# Substitutions in a minibinder against DNA polymerase III subunit chi

The target, DNA polymerase III subunit chi from Aeromonas: MSQVTFYLMSEQDDERGRACERLACQLAADSWSSGHLYLYCADEAQALRLDELLWQLPADRFVPHQLQGETGQAPVEIGHQPPKRRYARLINLTEQTPLFAGHFAQVVDFVPTDETQKQQARERYKHYRQAGHALEMRDQPAAAPDPAQP

The starting minibinder, 88 residues long: SILEKLNKIESKLRKIYEKEGSEDVKKLIEIVKFLKEVEEKGNYSEEDKEKSKEALQVLKDIYKRAKNKEIMELIPEIYLVIEEMLAQ

A model of the two together, with the target as the first chain:
Amino acid sequence: MSQVTFYLMSEQDDERGRACERLACQLAADSWSSGHLYLYCADEAQALRLDELLWQLPADRFVPHQLQGETGQAPVEIGHQPPKRRYARLINLTEQTPLFAGHFAQVVDFVPTDETQKQQARERYKHYRQAGHALEMRDQPAAAPDPAQP
Amino acid sequence: SILEKLNKIESKLRKIYEKEGSEDVKKLIEIVKFLKEVEEKGNYSEEDKEKSKEALQVLKDIYKRAKNKEIMELIPEIYLVIEEMLAQ
């Protein structure tokens, strides 16, 4: 049994990237020091995008990370395949309910603003509930202020 | 304590520097020395905040190119100390 937290997104995707991915970077930055985590991506392209994003976001922060399969023991691992190591937290960036969700003490998922994606998130919510996981909803937190903005 | 953490990190970095002589390791030692000086004086000036932000960027740059596992483990420790000090 896991604690599953869904973030209700208020920010929409834009030309620069996906809102869920930006929030995932913030959450990774806030939590990597208290437990290792796995960022579960839909495909290699998304994993590579997250790898690059974590060098830049959140601004003025450092998230030590690596792609799945790389040498090392970084506290944040990014991949698009089932995890091969034990982690405290899973962040699900896919449209599917991970079959391995129960192997994590904490699972993060998202309810995007797009109506089709919201319905997919409702299906994941039902699957987690049917599997016996504890469920929680949270609003998307406010973004950290950009130092370059007034 | 923050000073105890920094002293342990510095000791490990100096041992690595003796073996490798790397400029990156030298930069890490200078960052740790700076942080120790700030912690010992007990206040955190605006100049110290600027230098700490510059140090964070140096940590990220070195980590991205690091090949030495010991360095890869020490850099996150230094970052956490900086973050703790900046939160004061």

The site on the target comprised W32, S33 and W55 in helices, H65 in a strand, and the loop residues D60, R61, F62, P64, Q73 and A74. The starting binder faced it with helix 3, carrying K60, Y63 and K64, and helix 4, carrying I75, P76, Y79, L80 and E83.

All structures and binding effects described here were computed, not measured. Each round was compared with the parent, meaning the best design up to that point, and every substitution was in the binder.

## Round 1: K60→A and Y79→R

K60→A with Y79→R was predicted to be very harmful. In the parent, K60 hydrogen-bonded to the backbone of target W55 and R61, while Y79 lay against target W32, R61 and F62. The variant had no reliable binding pose. Alanine cannot make those side-chain bonds, and arginine may be repelled by target R61, but neither effect was isolated.

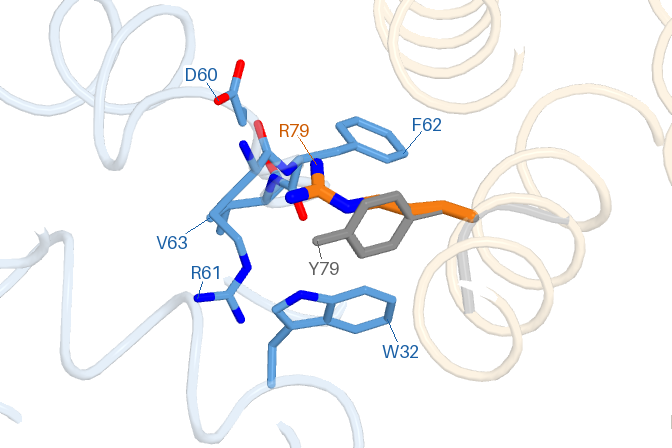
Y79→R laid onto the parent's pose near target W32, R61 and F62, with the old side chain gray, the new one orange and target residues blue. Only one of the repeated predictions is pictured each time, with dashes for its possible hydrogen bonds; the text counts only contacts that most of the models share.

## Round 2: Y63→R and P76→M

The prediction for Y63→R and P76→M was strongly harmful. Y63 had covered target W55, F62 and P64, and P76 had met target W32 and P64. The variant could not be placed with confidence, perhaps because a charged side chain suited this nonpolar patch poorly.

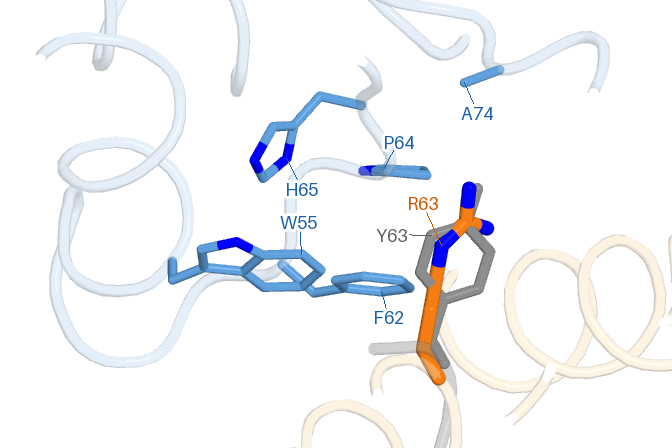
Y63→R superimposed on the parent's pose, beside target W55, F62 and P64.

## Round 3: P76→W and Y79→V

Together, P76→W and Y79→V were predicted to be harmful. Tryptophan kept proline's contact with target P64 but exchanged W32 for Q73 and A74. Valine still touched target W32 and F62, without tyrosine's hydrogen bonds or its packing on R61. Binder Y63 also lost target P64, and new contacts from binder L59 and K60 apparently did not compensate.

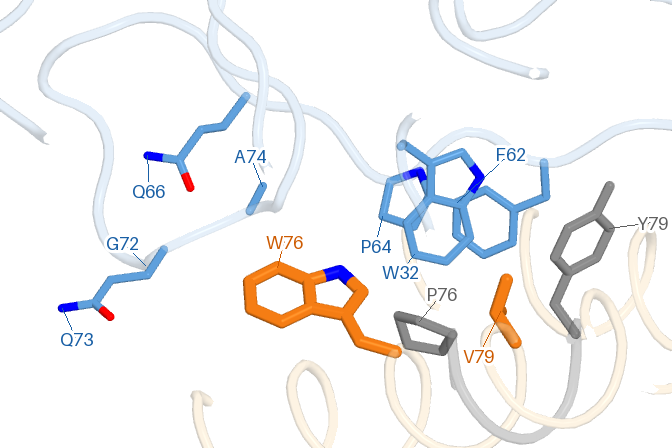
P76→W and Y79→V among target W32, F62, P64, Q73 and A74.

## Round 4: K64→I

On its own, K64→I in helix 3 was predicted to be harmful. Both side chains rested on target W55. Elsewhere, binder K69 gained a contact with target T71, while binder Y79 lost its hydrogen bond to target R61. That loss may have mattered, since the local contacts offered no explanation.

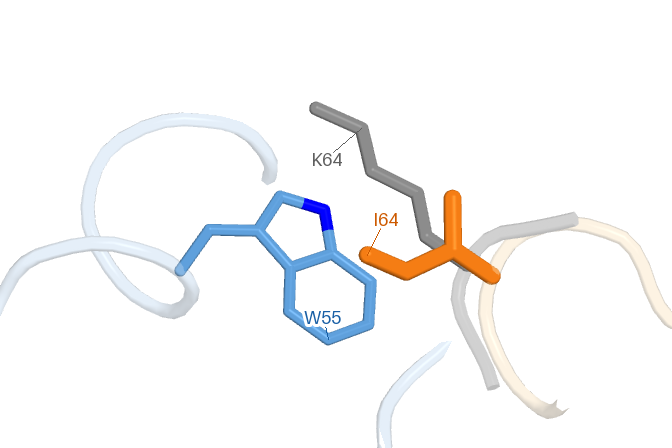
K64→I next to target W55.

## Round 5: P76→E and L80→F

Combining P76→E with L80→F was predicted to do severe harm. Both original helix 4 residues had touched target W32, with L80 also reaching S33, and no dependable complex emerged for the variant. Adding both a charge and a bulky ring around that tryptophan may have been too much to accommodate.

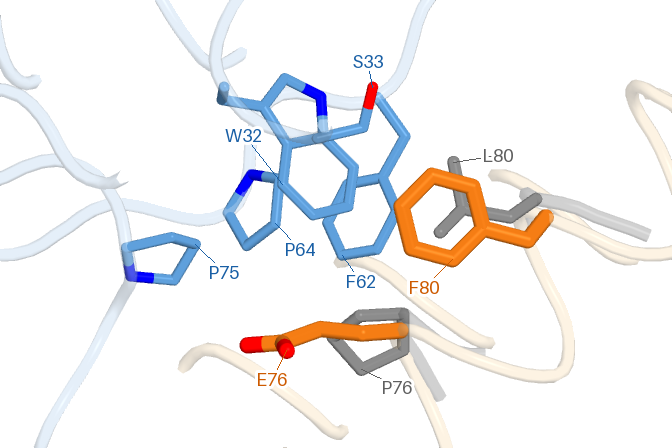
P76→E and L80→F near target W32, S33 and P64.

## Round 6: Y63→F and P76→W

Y63→F paired with P76→W came out as very harmful in the prediction. Both positions had contacted target P64, and the variant's placement was uncertain. Phenylalanine removed only a hydroxyl, whereas tryptophan added considerable bulk, but either could have contributed.

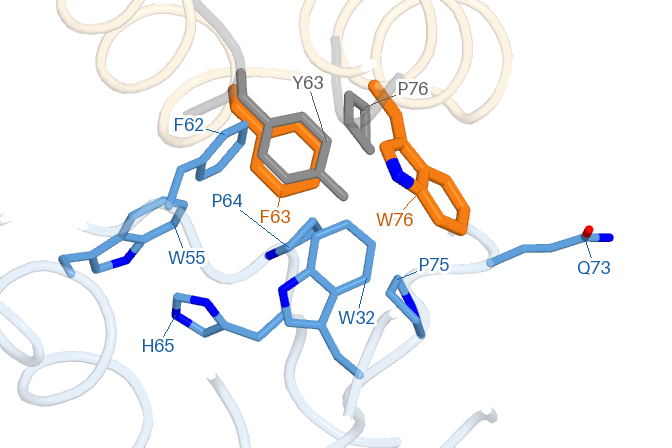
Y63→F and P76→W with target W32, W55, F62 and P64.

## Round 7: K60→W and Y63→M

K60→W and Y63→M were predicted to be highly harmful. The pair removed the amine that bonded to the target backbone and the ring that covered target W55, F62 and P64. No convincing pose remained, suggesting that hydrophobic bulk alone could not replace these helix 3 interactions.

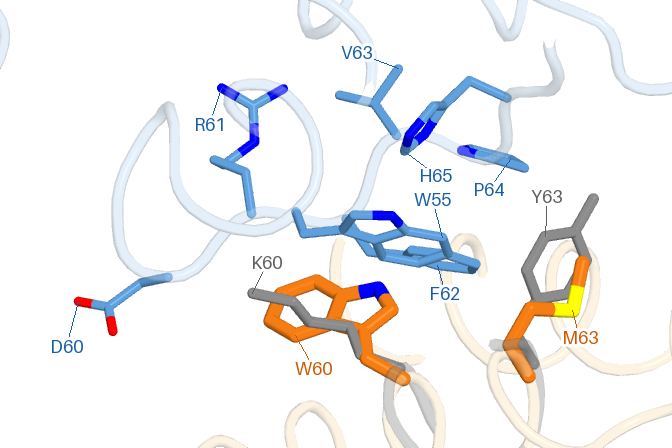
K60→W and Y63→M overlaid on the parent's pose by target W55, R61, F62 and P64.

## Round 8: Y63→F and I75→K

A large harmful effect was predicted for Y63→F with I75→K. In the parent, these residues converged on target F62 from helices 3 and 4. The variant gave no trustworthy pose, plausibly because lysine brought a charge to a nonpolar contact, although the missing tyrosine hydroxyl could also have counted.

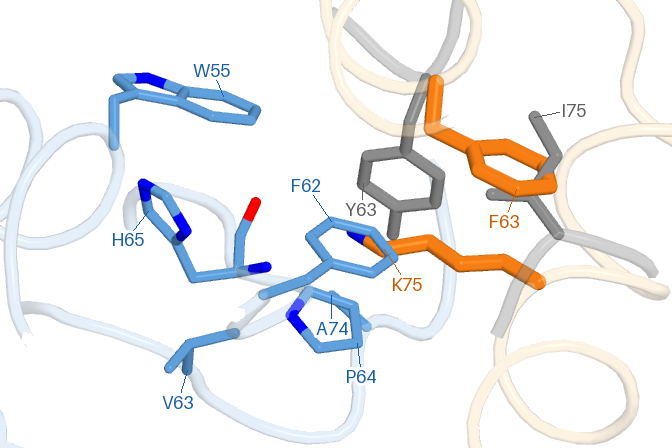
Y63→F and I75→K laid onto the parent's pose around target W55, F62 and P64.

## Round 9: Y63→S and E83→W

Y63→S and E83→W were predicted to be severely harmful. Serine removed the aromatic surface facing target W55, F62 and P64, and tryptophan removed the charge that had formed a salt bridge with target R61. The binding geometry was unresolved, and the two losses could not be weighed separately.

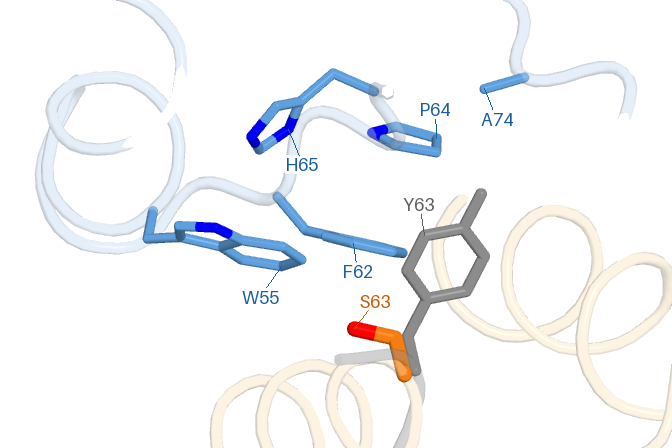
Y63→S placed on the parent's pose near target W55, F62 and P64.

## Round 10: K60→Y and K64→I

For K60→Y with K64→I, the predicted effect was very harmful. Both lysines had engaged target W55, K60 through a backbone hydrogen bond and K64 through packing. The variant lacked a reliable pose. K64→I alone had been less damaging, which suggested that losing the slender, flexible donor at position 60 added to the harm. The starting design remained the parent.

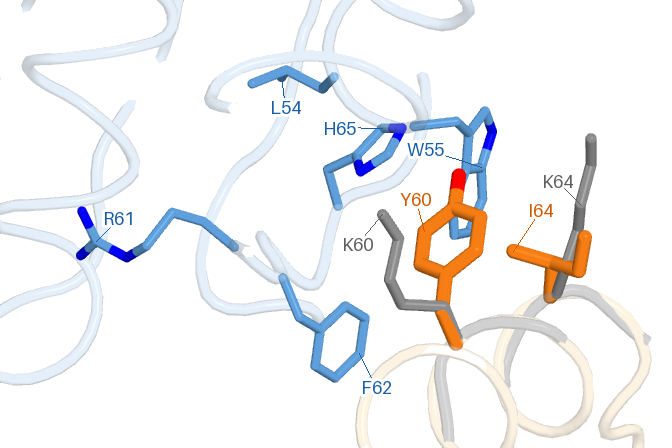
K60→Y and K64→I superimposed on the parent's pose beside target W55, R61 and F62.

## Round 11: L86→K

L86→K was predicted to be very helpful, and the variant became the parent. Neither residue at this helix 4 position made a lasting contact with the target, so contacts did not explain the gain. Lysine may have suited a solvent-facing position near the helix's C-terminal end better than leucine.

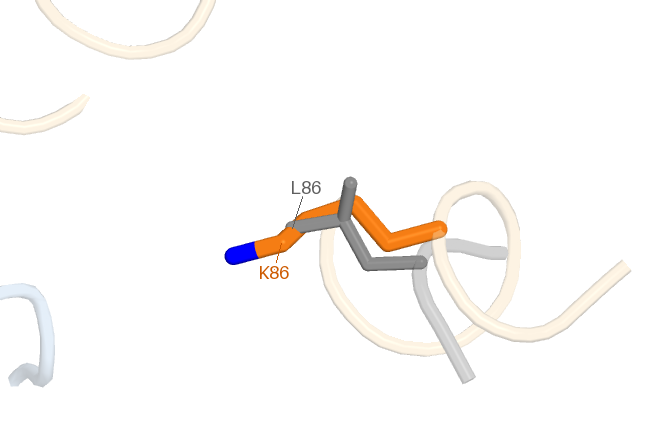
L86→K, with no target residue near enough to be drawn.

## Round 12: L56→N and K69→F

L56→N with K69→F was predicted to be harmful and was not kept. L56 in helix 3 had packed against target D60, which asparagine only grazed. In helix 4, phenylalanine replaced lysine's faint contact with target Q73 with packing on T71 and G72. That added contact may have been worth less than the nonpolar packing lost at position 56.

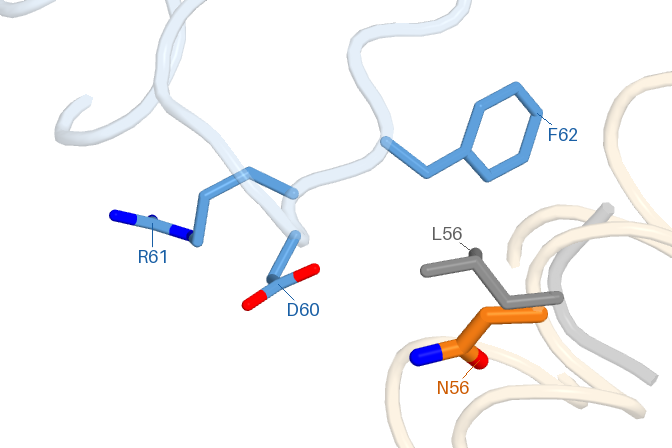
L56→N beside target D60, R61 and F62.

## Round 13: K69→I and P76→E

K69→I and P76→E were predicted to be harmless, ranking about level with the parent, which stayed in place. Isoleucine reached target G72, while glutamate kept proline's contacts with target W32 and P64 and added P75. Binder L56 gained target F62, but binder Y79 and L80 lost their packing on target R61 and S33, respectively. Glutamate was thus tolerated here, so the harm in round 5 may have depended on L80→F or on the earlier parent.

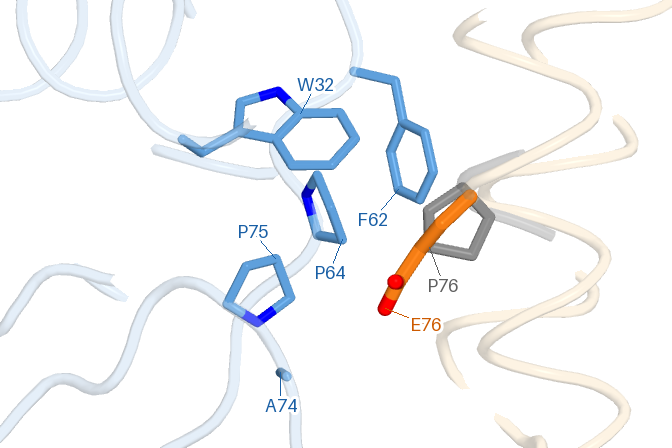
P76→E among target W32, P64 and P75.

## Round 14: K69→R

The prediction for K69→R was essentially neutral, and the parent was retained. Lysine had only brushed target Q73, and arginine made no persistent contact. This was consistent with a peripheral position where one positive side chain served as well as another.

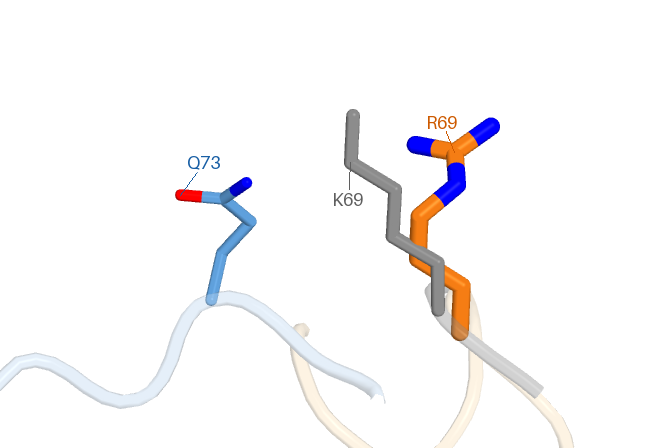
K69→R near target Q73.

## Round 15: I75→L and P76→I

I75→L and P76→I were predicted to be harmful, so neither was carried forward. Leucine scarcely reached target F62, against which I75 had packed. The new I76 kept target W32 and P64 and added P75, but binder L80 lost target S33. Since both substitutions were nonpolar, shape seemed to matter on this face of helix 4.

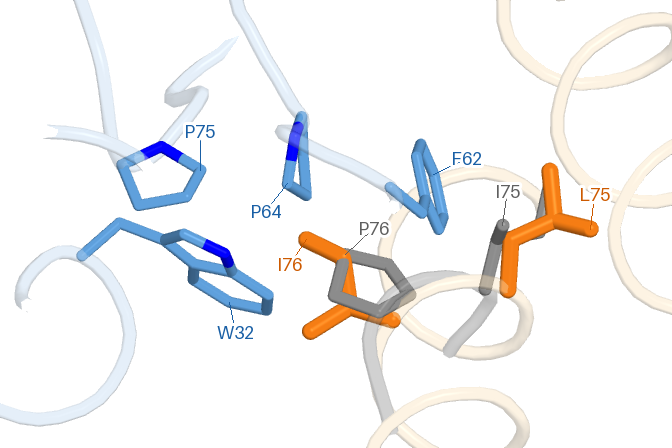
I75→L and P76→I with target W32, F62, P64 and P75.

## Round 16: K41→S and L56→I

K41→S with L56→I was predicted to be helpful, and both entered the parent. Position 41 in helix 2 had no stable target contact before or after. Isoleucine traded leucine's packing on target D60 for light contact with D60, R61 and F62, while binder K53 gained packing and a salt bridge with target D60. That charge pair may explain the benefit, though neither substitution could be credited alone.

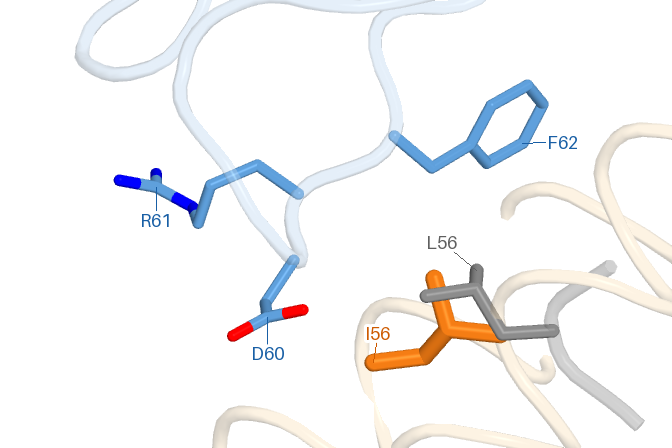
L56→I alongside target D60, R61 and F62.

## Round 17: L59→F and M72→K

A helpful effect was predicted for L59→F and M72→K, and both were carried forward. L59 in helix 3 had made no sustained target contact, whereas phenylalanine reached target F62, and binder I56 now settled against target D60. Position 72 stayed out of steady contact. Packing between the aromatic rings was a plausible source of the gain, but M72→K may have shared in it.

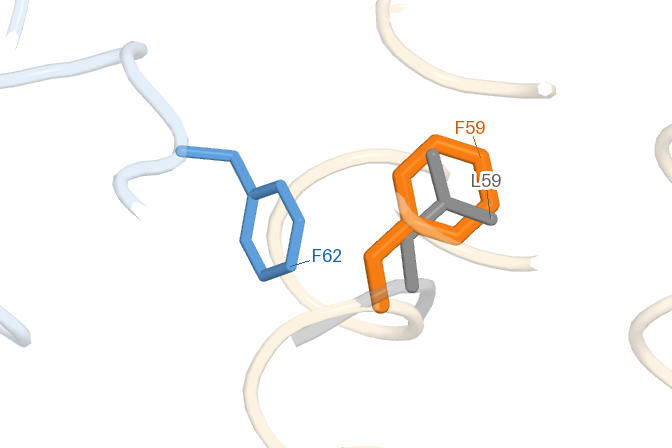
L59→F next to target F62.

## Round 18: K60→V and K64→Y

K60→V with K64→Y was predicted to be very harmful, leaving the parent unchanged. K60 had bonded to the backbone of target W55 and R61 and lain against W55 and F62, while K64 also touched W55. No credible pose was obtained. Valine has neither lysine's reach nor its amine, which probably contributed, though tyrosine's part was not isolated.

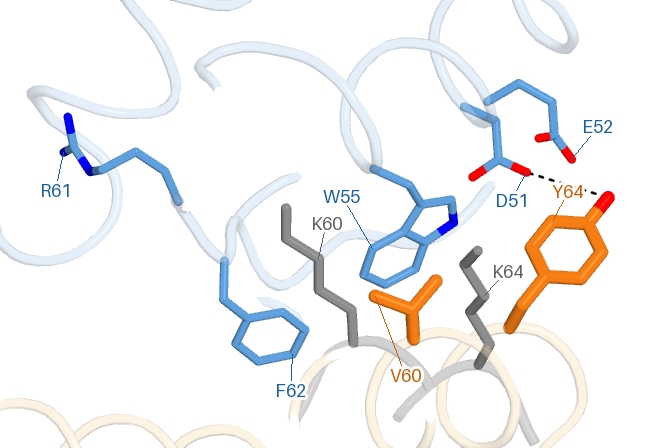
K60→V and K64→Y near target E52, W55, R61 and F62.

## The final design

The best design came from round 17 and carried K41→S, L56→I, L59→F, M72→K and L86→K. In the predictions it ranked far above the start.

Its sequence: SILEKLNKIESKLRKIYEKEGSEDVKKLIEIVKFLKEVEESGNYSEEDKEKSKEAIQVFKDIYKRAKNKEIKELIPEIYLVIEEMKAQ

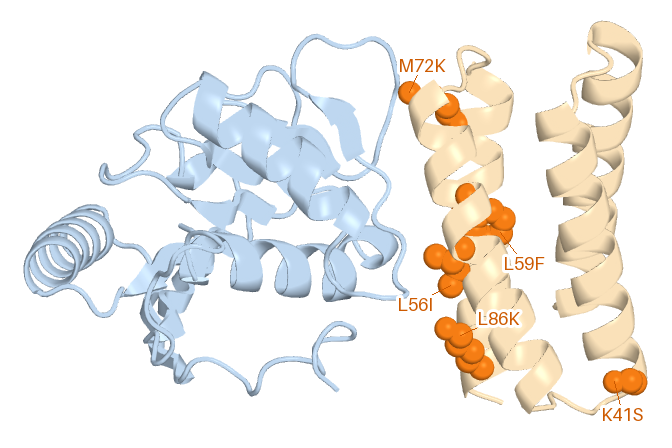
The final complex, with the target pale blue, the binder pale orange and side chains that differ from the start shown as orange spheres.

## What this target wants from a binder

The predictions favored a binder that surrounded target F62 and covered the neighboring W32, W55 and P64. On binder helix 3, that meant lysine at 60 to bond to the target backbone, tyrosine at 63 for broad aromatic packing and lysine at 64 against target W55. The best design added phenylalanine at 59 against target F62, with I56 and K53 meeting target D60.

On binder helix 4, the predictions favored isoleucine at 75, leucine at 80 and a tyrosine at 79 that both packed and hydrogen-bonded to target R61. Compact proline suited position 76, although glutamate was tolerated in one pairing. The starting salt bridge from binder E83 was absent from the final interface. Away from the target, lysine was strongly preferred to leucine at binder position 86.

The predictions argued against nonpolar or aromatic replacements for binder K60 and K64, large hydrophobic residues at 76, and changes to Y63, I75 or Y79. Most of that evidence came from paired substitutions, so it supported keeping this group of residues together more firmly than it established the need for any single one.